# Fitting an antibody to a DOMON-like domain

The starting design is an antibody Fv that sits across the strands and neighbouring loops of a DOMON-like domain-containing protein from Pseudomonadota.

Target sequence: MLHQLICHSDTPSAAVDRIDVAVARPEPGILALRYTVAGRIASISLAPPSEPQRTDDLWRTTCFEAFVEAAPGAGYYEFNLSPSSKWAAYHFTDYREGMALAELSPPAIITGANATHIDVDALIYLPANDEPWQLALTAVIEETDGAKSYWALKHPPGKADFHHSDGFVLELA

Starting design: VH: EVQLQQSGPELVKPGASVKMSCKASGYTFENSYINWVKQSHGKSLEWIGRIYPDEGYAFYNQKFKGKATLTVDKSSRTAHMELRSLTSADSALYFCVREDDPKLRYMAYWGQGTTVTVSS VL: DILLTQSPAILSVSPGERVSFSCRASQSVYSGLHWYQQRTNGSPRLVIKYISKLESGIPSRFSGSGSGTDFTLSINSVESEDIADYYCQQLQKSPVTFGGGTKLEIK

This is the structural model for those sequences.
């Protein structure tokens, strides 16, 4: 099922018309994602292609993100997915607390781009379980003039905050 | 039932172009990617690219950029692939393939294939 | 590109025997590996997804296993309808690639 990400009202985008994300849980330990950005792609900053590598601070430029509460009371994971194939994975014990590197297999990231669309396919590997997952899905888009826009399924009131529990609106059983 | 009906065999001369079709039925054509796959004489399969019919945008395997062009005609629910500057290496069986679910990228629904023979 | 090497090119077995197909990747392919069956004059059909998950409608005599770079498709009691070519596919790295195939024959 396709979901639309909403641009945060404080960060309007000149280049992006919309961002859609398809999401599935094909196996108890696999999250499948496809982000599609429609707009003027030449005006979006895309990190150059790279070999997969765990990298911090990917959110400083165009980056797609998934937040996963894999079980009640177990904290949550944050995944950062660069169109370059660089990635990061963290685990938090509570809202922005107890952050640690998540020792998980590298996600599979396959990116396509043309003049009007970016397509980022990802397979994210998580510890398998039978619990429903609660997800927040987000994106940071940097434009070539340095402007950034923040996109999420749902934004809490106030500033963009991808970690806020109000954004975990998608359940995968 | 989901069906992908491909156009018939093509016998073409070197240097020419060929355009083959893939007509879809049994699902909402606009909502699923169509992939194209090459099979050289019963050997390995090679992914050529994919196209999203609703908006007509396509992505290609770098190996096939400049060789293949993917298009759609939404009114007839038909996807097309054009191969240009044909050589004997392009002689192959070409499949169109619908993804089972766009979020999963399963290649579950295959057409019957179109054979292209480039005569020397 | 990730190269998938399937061996042997041809497997010949008697009906009822167990057979195993090998797929070796040039670099690690975590869970993003699938198997397809293609009968003579037919189109490929998905058999196993994500290394070991049986596709709906595929007989339970088929199974998949493996990790890292080495993967196996098995049929525990071969039937005449299983005569086909079998291909592995990886989704870990762009471009998506397929193995060269293994042909199953029945003597």
């Amino acid at each position: 099922m396709l979901h639309q990400l909403i641009c945060h009202s404080d960060t309007p985008s000149a280049a992006v018309d919309r961002i859609d994300v398809a999401v599935a849980r094909p196996e108890p330990g696999i999250l499948a994602l496809r982000y599609t950005v429609a707009g003027r792609i030449a005006s979006i900053s895309l990190a150059p292609p790279s070999e997969p590598q765990r990298t911090d601070d990917l959110w400083r430029t165009t980056c797609f993100e998934a937040f996963v509460e894999a079980a009640p009371g177990a904290g949550y994971y944050e995944f950062n997915l660069s169109p370059s194939s660089k990635w990061a994975a963290y685990h938090f014990t509570d809202y922005r607390e107890g952050m640690a590197l998540a020792e998980l297999s590298p996600p599979a990231i396959i990116t396509g781009a043309n003049a009007t669309h970016i397509d980022v396919d990802a397979l994210i590997y998580l510890p398998a379980n039978d619990e429903p997952w609660q997800l927040a899905l987000t994106a940071v888009i940097e434009e070539t003039d340095g402007a950034k826009s923040y996109w999420a399924l749902k934004h809490p009131p106030g500033k963009a905050d991808f970690h806020h529990s109000d954004g975990f609106v998608l359940e995968l059983a | 039932e989901v069906q992908l009906q491909q156009s018939g065999p093509e016998l073409v001369k070197p240097g020419a172009s060929v355009k083959m079709s893939c007509k879809a039925s049994g699902y909402t054509f606009e909502n699923s990617y169509i992939n194209w796959v090459k099979q050289s004489h019963g050997k390995s399969l090679e992914w050529i690219g994919r196209i999203y019919p609703d908006e007509g945008y396509a992505f290609y395997n770098q190996k096939f950029k400049g060789k293949a062009t993917l298009t759609v005609d939404k009114s007839s629910r038909t996807a097309h692939m054009e191969l240009r500057s044909l050589t004997s290496a392009d002689s192959a069986l070409y499949f169109c393939v619908r993804e089972d679910d766009p979020k999963l990228r399963y290649m579950a629904y295959w057409g019957q294939g179109t054979t292209v023979t480039v005569s020397s | 590109d990730i190269l998938l090497t399937q061996s042997p090119a041809i497997l010949s077995v008697s009906p009822g025997e167990r057979v195993s197909f090998s797929c070796r990747a040039s670099q690690s392919v975590y869970s993003g590996l699938h198997w397809y069956q293609q009968r003579t004059n037919g189109s490929p059909r998905l058999v196993i997804k994500y290394i070991s998950k049986l596709e709906s409608g595929i007989p339970s005599r088929f199974s998949g296993s493996g990790s890292g770079t080495d993967f196996t498709l098995s049929i525990n009691s071969v039937e005449s309808e299983d005569i086909a070519d079998y291909y592995c596919q990886q989704l870990q790295k762009s471009p998506v690639t397929f193995g060269g195939g293994t042909k199953l024959e029945i003597k």

Residues are numbered sequentially along each chain. Heavy-chain Arg50, Glu55 and Glu99 form salt bridges with a charged target patch comprising Arg18, Arg34, Asp119 and Asp121. Light-chain tyrosines rest on less polar ground around target Pro26, Pro106 and Tyr125. Every structure and outcome here is a computational prediction, not a laboratory measurement.

## 1. Heavy-chain Leu104Pro

Q: What happens when proline replaces this CDR-H3 leucine?

A: Leu104Pro is predicted to weaken binding greatly, so the starting design remains the current lead. Leucine rests against target Ala32, whereas the mutant cannot be placed reliably. Proline's rigid backbone may distort the loop.

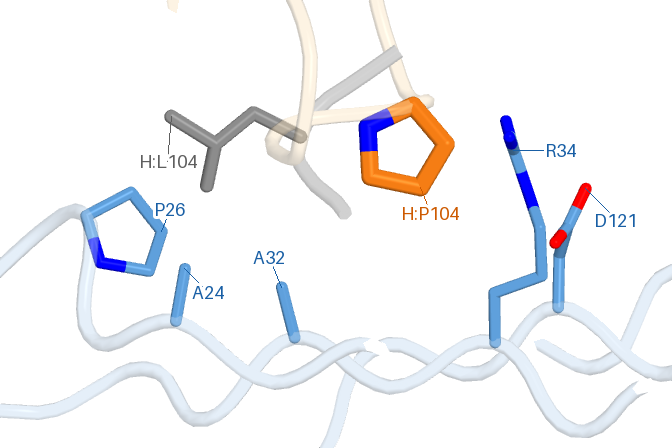
Heavy-chain Leu104Pro, with the old side chain gray, the new one orange, and target residues including Ala32 and Arg34 blue. Dashes in these pictures mark polar contacts in a single prediction; a bond that most other predictions lack is treated as absent in the text.

## 2. Light-chain Tyr30Phe

Q: Does removing this CDR-L1 hydroxyl matter?

A: Tyr30Phe comes out behind in the prediction and is dropped. The ring still meets target Ser105 and Pro106 but loses Tyr125, while light-chain Tyr50 loses target Leu123. The hydroxyl may help seat the light chain.

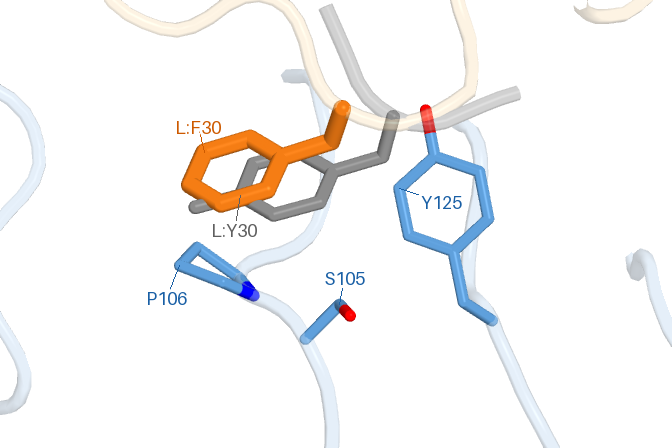
Light-chain Tyr30Phe beside target Ser105, Pro106 and Tyr125.

## 3. Heavy-chain Lys103Asp

Q: How does a charge reversal in CDR-H3 fare?

A: Lys103Asp is predicted to boost binding, and this mutant becomes the current lead. Lysine only grazes target Ala24 and Ala32, while aspartate settles against Pro26. It forms no salt bridge, so the shorter side chain may simply fit better.

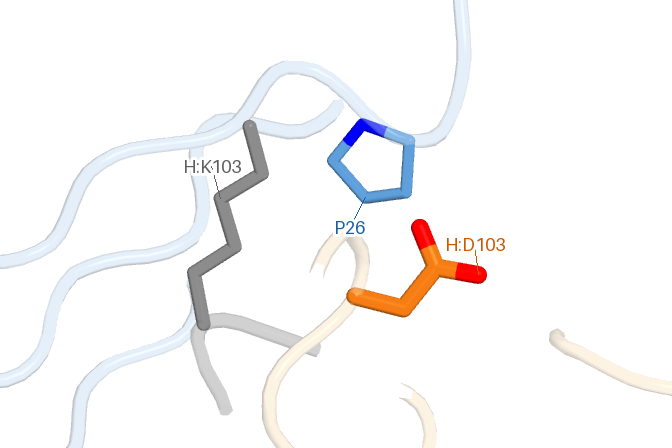
Heavy-chain Lys103Asp near target Pro26, with the old binder overlaid on the new pose.

## 4. Light-chain Tyr50Gly

Q: What follows from removing this CDR-L2 side chain?

A: Tyr50Gly underperforms severely in silico and is discarded. Tyrosine covers target Pro26, Glu27 and Ile30, and without it no dependable pose emerges. Glycine probably leaves that largely nonpolar patch uncovered.

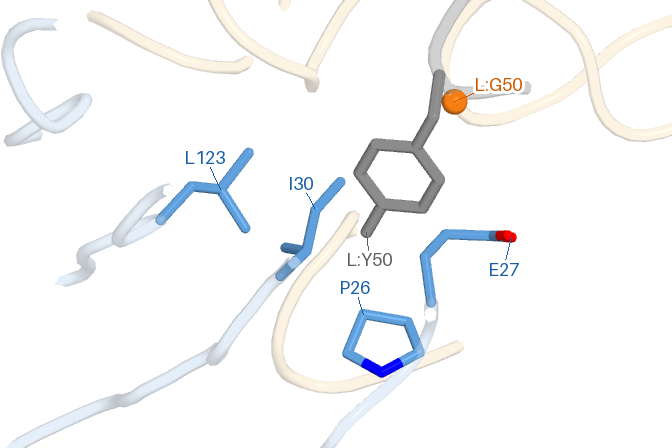
Light-chain Tyr50Gly overlaid on the earlier pose, near target Pro26, Glu27, Ile30 and Leu123.

## 5. Heavy-chain Arg50Tyr and Leu104Glu

Q: What if CDR-H2 trades a positive charge for a ring while CDR-H3 takes a negative charge?

A: The mutant is predicted to bind far more weakly, and neither mutation is kept. Arginine's salt bridges to target Asp119 and Asp121 give way to a hydrogen bond with Asp119. Glutamate abandons leucine's packing against target Ala22, Ala32 and Leu33, a surface poorly suited to charge. Either loss could be responsible.

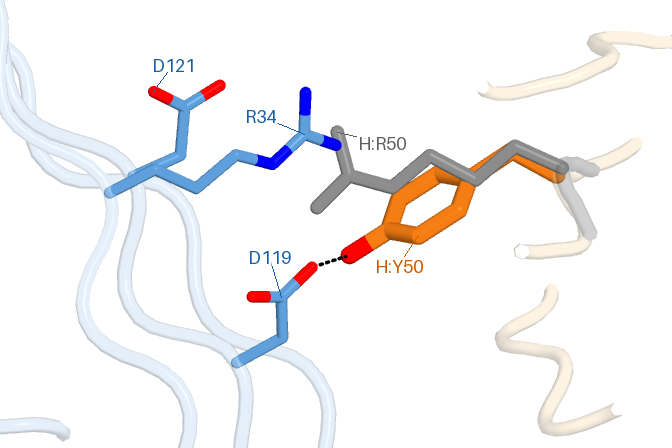
Heavy-chain Arg50Tyr with target Arg34, Asp119 and Asp121.

## 6. Light-chain Gly32Phe

Q: What does an aromatic ring do in place of this CDR-L1 glycine?

A: Gly32Phe is predicted to diminish binding sharply and is set aside. Glycine lightly brushes target Leu123 and Tyr125, while the mutant has no trustworthy placement. The gap may be too narrow for a ring.

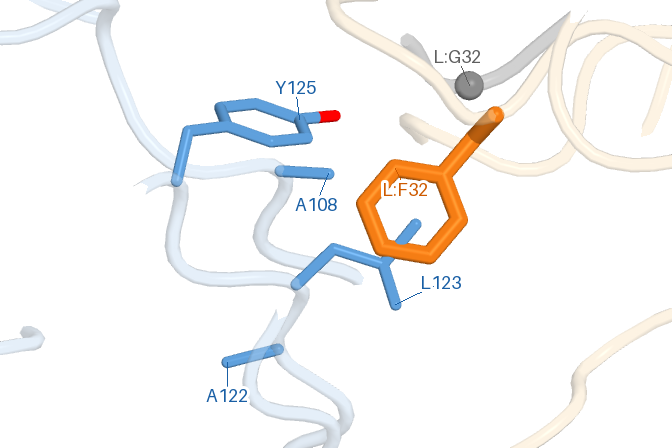
Light-chain Gly32Phe overlaid on the earlier pose, near target Leu123 and Tyr125.

## 7. Heavy-chain Arg105Phe

Q: How does exchanging this CDR-H3 charge for a nonpolar ring turn out?

A: Arg105Phe is predicted to strengthen binding and joins the current lead. Arginine skims target Ile110 and Asp121. Phenylalanine lies across two target strands, at Ala32 through Arg34 and Asp121 through Leu123. A flat ring plausibly covers this surface better, at least in the present design.

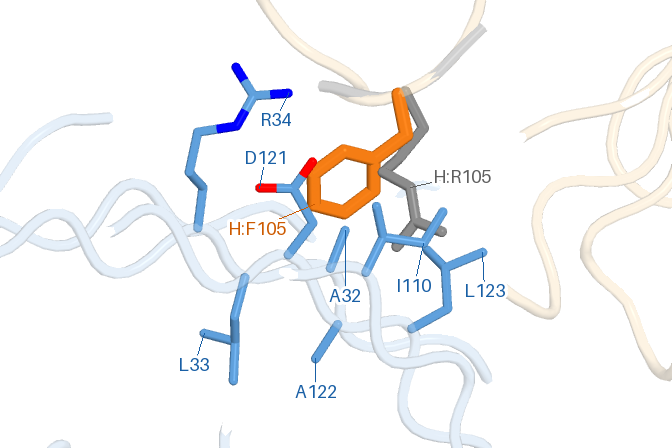
Heavy-chain Arg105Phe with target residues including Ala32, Arg34, Asp121 and Leu123.

## 8. Heavy-chain Phe59His and light-chain Gln92Val

Q: What comes of a more polar CDR-H2 ring paired with a nonpolar CDR-L3 residue?

A: The pair comes out far behind in the prediction and is dropped. Phenylalanine packs against target Gly112, Ala113 and His117 through Asp119. Glutamine hydrogen-bonds to target Tyr125 and the backbone of Pro106 and Pro107, which valine's side chain cannot do. The mutant's pose is uncertain, and neither mutation can be singled out.

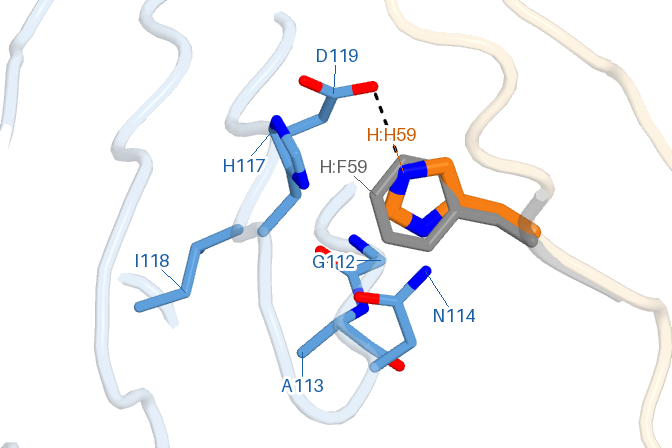
Heavy-chain Phe59His near target Gly112, Ala113, His117 and Asp119.

## 9. Heavy-chain Asp103Glu and light-chain Tyr30Leu

Q: What if the acid lengthens and the tyrosine becomes aliphatic?

A: This mutant is predicted to bind much more weakly, so the current lead stands. Glutamate only grazes target Pro26, where aspartate packs. Leucine keeps tyrosine's partners, and light-chain Ser31 gains a hydrogen bond to target Tyr125. However, light-chain Gln92 loses its bonds to target Pro106, Pro107 and Tyr125, so part of the cost may be indirect.

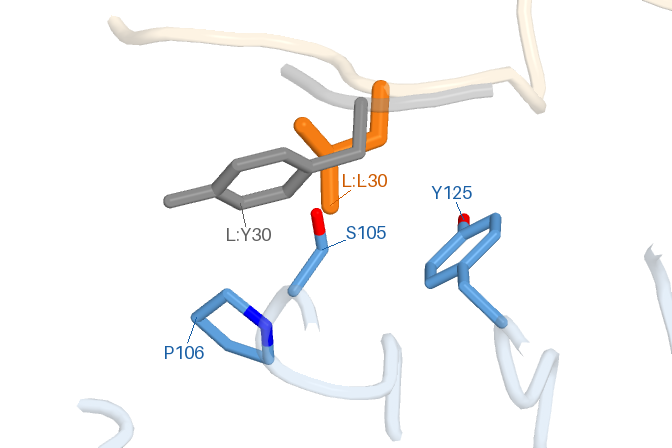
Light-chain Tyr30Leu beside target Ser105, Pro106 and Tyr125.

## 10. Heavy-chain Pro102Glu and light-chain Gly32Ala

Q: What results from replacing a CDR-H3 proline with an acid and adding a methyl to CDR-L1?

A: The mutant outperforms the current lead in silico and replaces it. Both positions keep only glancing contact, the first with target Ala24 and the second with Leu123 and Tyr125. Light-chain Leu91 now packs against target Leu123. Subtle loop adjustment could explain the gain, but neither mutation is tested alone.

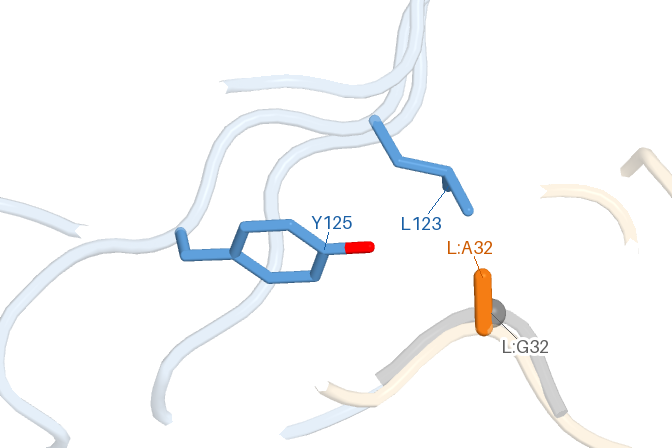
Light-chain Gly32Ala near target Leu123 and Tyr125.

## 11. Heavy-chain Phe105Arg

Q: What happens if arginine now returns?

A: Phe105Arg comes out about level in the prediction, and phenylalanine stays. Arginine finds no lasting partner, and light-chain Tyr50 and Leu91 lose target Leu123. Meanwhile, heavy-chain Tyr106 gains packing and a hydrogen bond with target Asp121. That may compensate, suggesting that the ring's value depends on its surroundings.

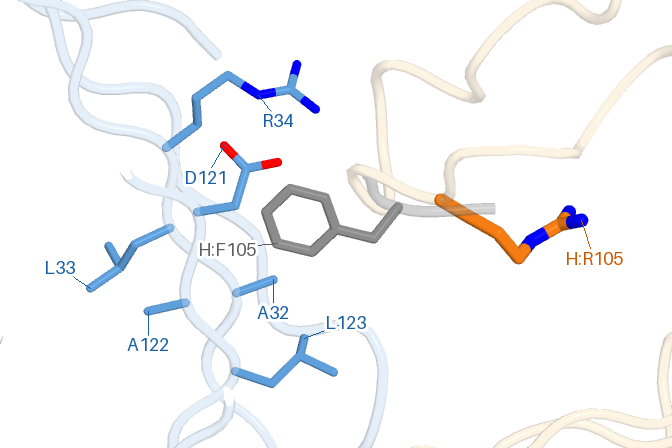
Heavy-chain Phe105Arg with target residues including Ala32, Arg34, Asp121 and Leu123.

## 12. Heavy-chain Leu104Phe and light-chain Gln92Gly

Q: How does adding bulk to CDR-H3 while trimming CDR-L3 play out?

A: Together the mutations are predicted to diminish binding, and both are left behind. Phenylalanine reaches target Leu33 and Arg34, but heavy-chain Phe105 loses those same residues, as though the rings compete. Glycine also gives up glutamine's hydrogen bonds, another possible cause.

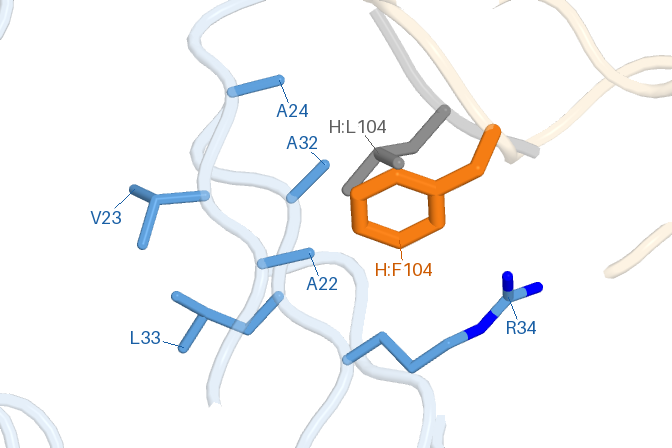
Heavy-chain Leu104Phe near target Ala22, Ala32, Leu33 and Arg34.

## 13. Heavy-chain Phe59Tyr

Q: Does adding a hydroxyl to this CDR-H2 ring matter?

A: Phe59Tyr leaves predicted binding essentially unchanged and is not adopted. Tyrosine retains most of the packing, loses target Ile118, and hydrogen-bonds to the side chain and backbone of target Asp119. The new bonds may merely repay the cost of taking polar groups out of water.

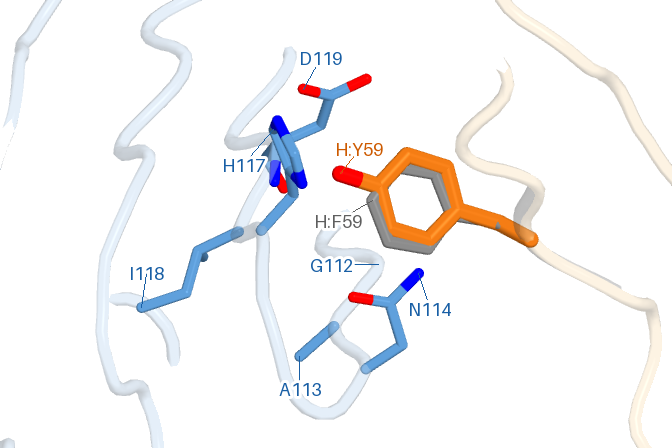
Heavy-chain Phe59Tyr near target Gly112, His117, Ile118 and Asp119.

## 14. Heavy-chain Phe59Val and light-chain Tyr50Gly

Q: What if each chain exchanges a ring for a smaller residue?

A: The mutant underperforms by a wide margin in silico and is discarded. Valine retains only target Gly112, and heavy-chain Ala58 loses its backbone hydrogen bond to target Asn114. Glycine scarcely reaches target Glu27. Tyr50Gly is already very costly alone, so valine's share is unclear.

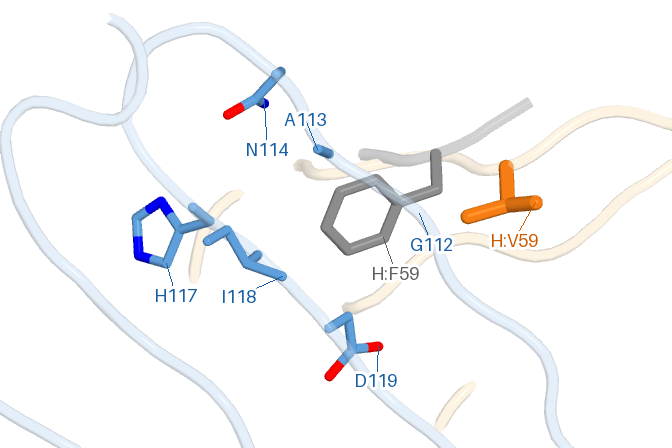
Heavy-chain Phe59Val near target Gly112, Ala113, Asn114 and His117.

## 15. Heavy-chain Tyr57Leu and light-chain Ser94Asn

Q: How do leucine in CDR-H2 and asparagine in CDR-L3 fare together?

A: They are predicted to weaken binding and are not kept. Leucine trades tyrosine's contact with target His117 for Gly112, Ala113, Asn114 and Asp119, while heavy-chain Phe59 loses target Ile118. Asparagine meets target Ile110, as serine does. These contacts do not clearly explain the decline.

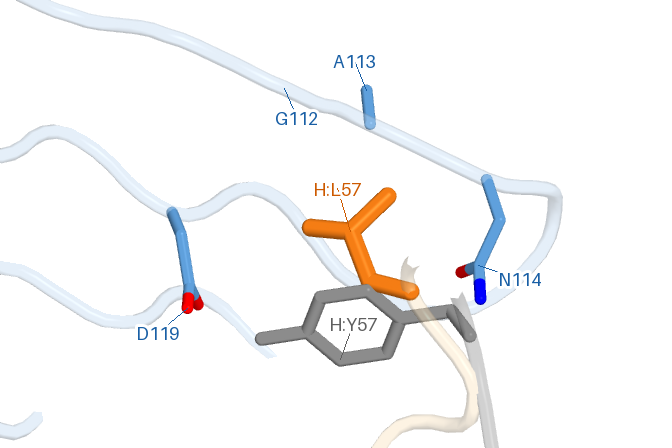
Heavy-chain Tyr57Leu near target Gly112, Ala113, Asn114 and Asp119, with the old binder overlaid on the new pose.

## The final design and what the target favors

The best design is mutant 10, carrying heavy-chain Pro102Glu, Lys103Asp and Arg105Phe with light-chain Gly32Ala. It is predicted to bind far more tightly than the start, with a confidently modelled interface.

Final design: VH: EVQLQQSGPELVKPGASVKMSCKASGYTFENSYINWVKQSHGKSLEWIGRIYPDEGYAFYNQKFKGKATLTVDKSSRTAHMELRSLTSADSALYFCVREDDEDLFYMAYWGQGTTVTVSS VL: DILLTQSPAILSVSPGERVSFSCRASQSVYSALHWYQQRTNGSPRLVIKYISKLESGIPSRFSGSGSGTDFTLSINSVESEDIADYYCQQLQKSPVTFGGGTKLEIK

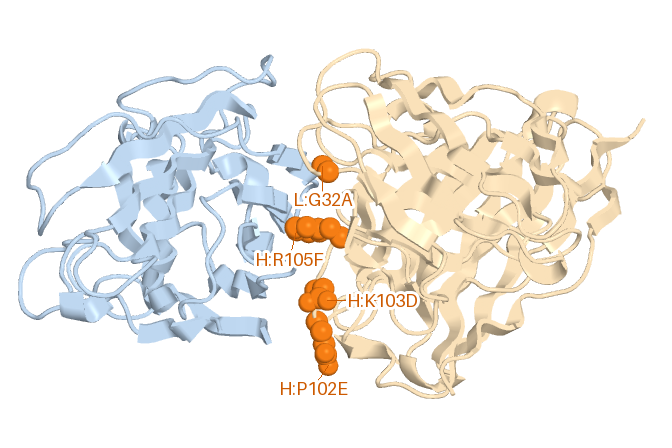
The final complex, with the target pale blue, the binder pale orange and side chains that differ from the start as orange spheres.

On the heavy chain, the predictions favor complementary charges beside nonpolar packing. Arg50 pairs with target Asp119 and Asp121, and Glu99 with target Arg34. Position 103 suits a short aspartate, and 104 suits leucine over the target's alanines. Position 59 accepts phenylalanine or tyrosine. Phenylalanine at 105 covers the strands, although arginine does about as well in the final setting.

On the light chain, they favor tyrosines at 30 and 50, a small residue at 32, and a hydrogen-bonding glutamine at 92. The evidence for that glutamine, as for heavy-chain Arg50, comes only from paired mutations.

The predictions most clearly disfavor proline at heavy-chain 104, a bulky ring at light-chain 32, and removing the ring at light-chain 50. They also caution against adding contacts that displace a neighbour's.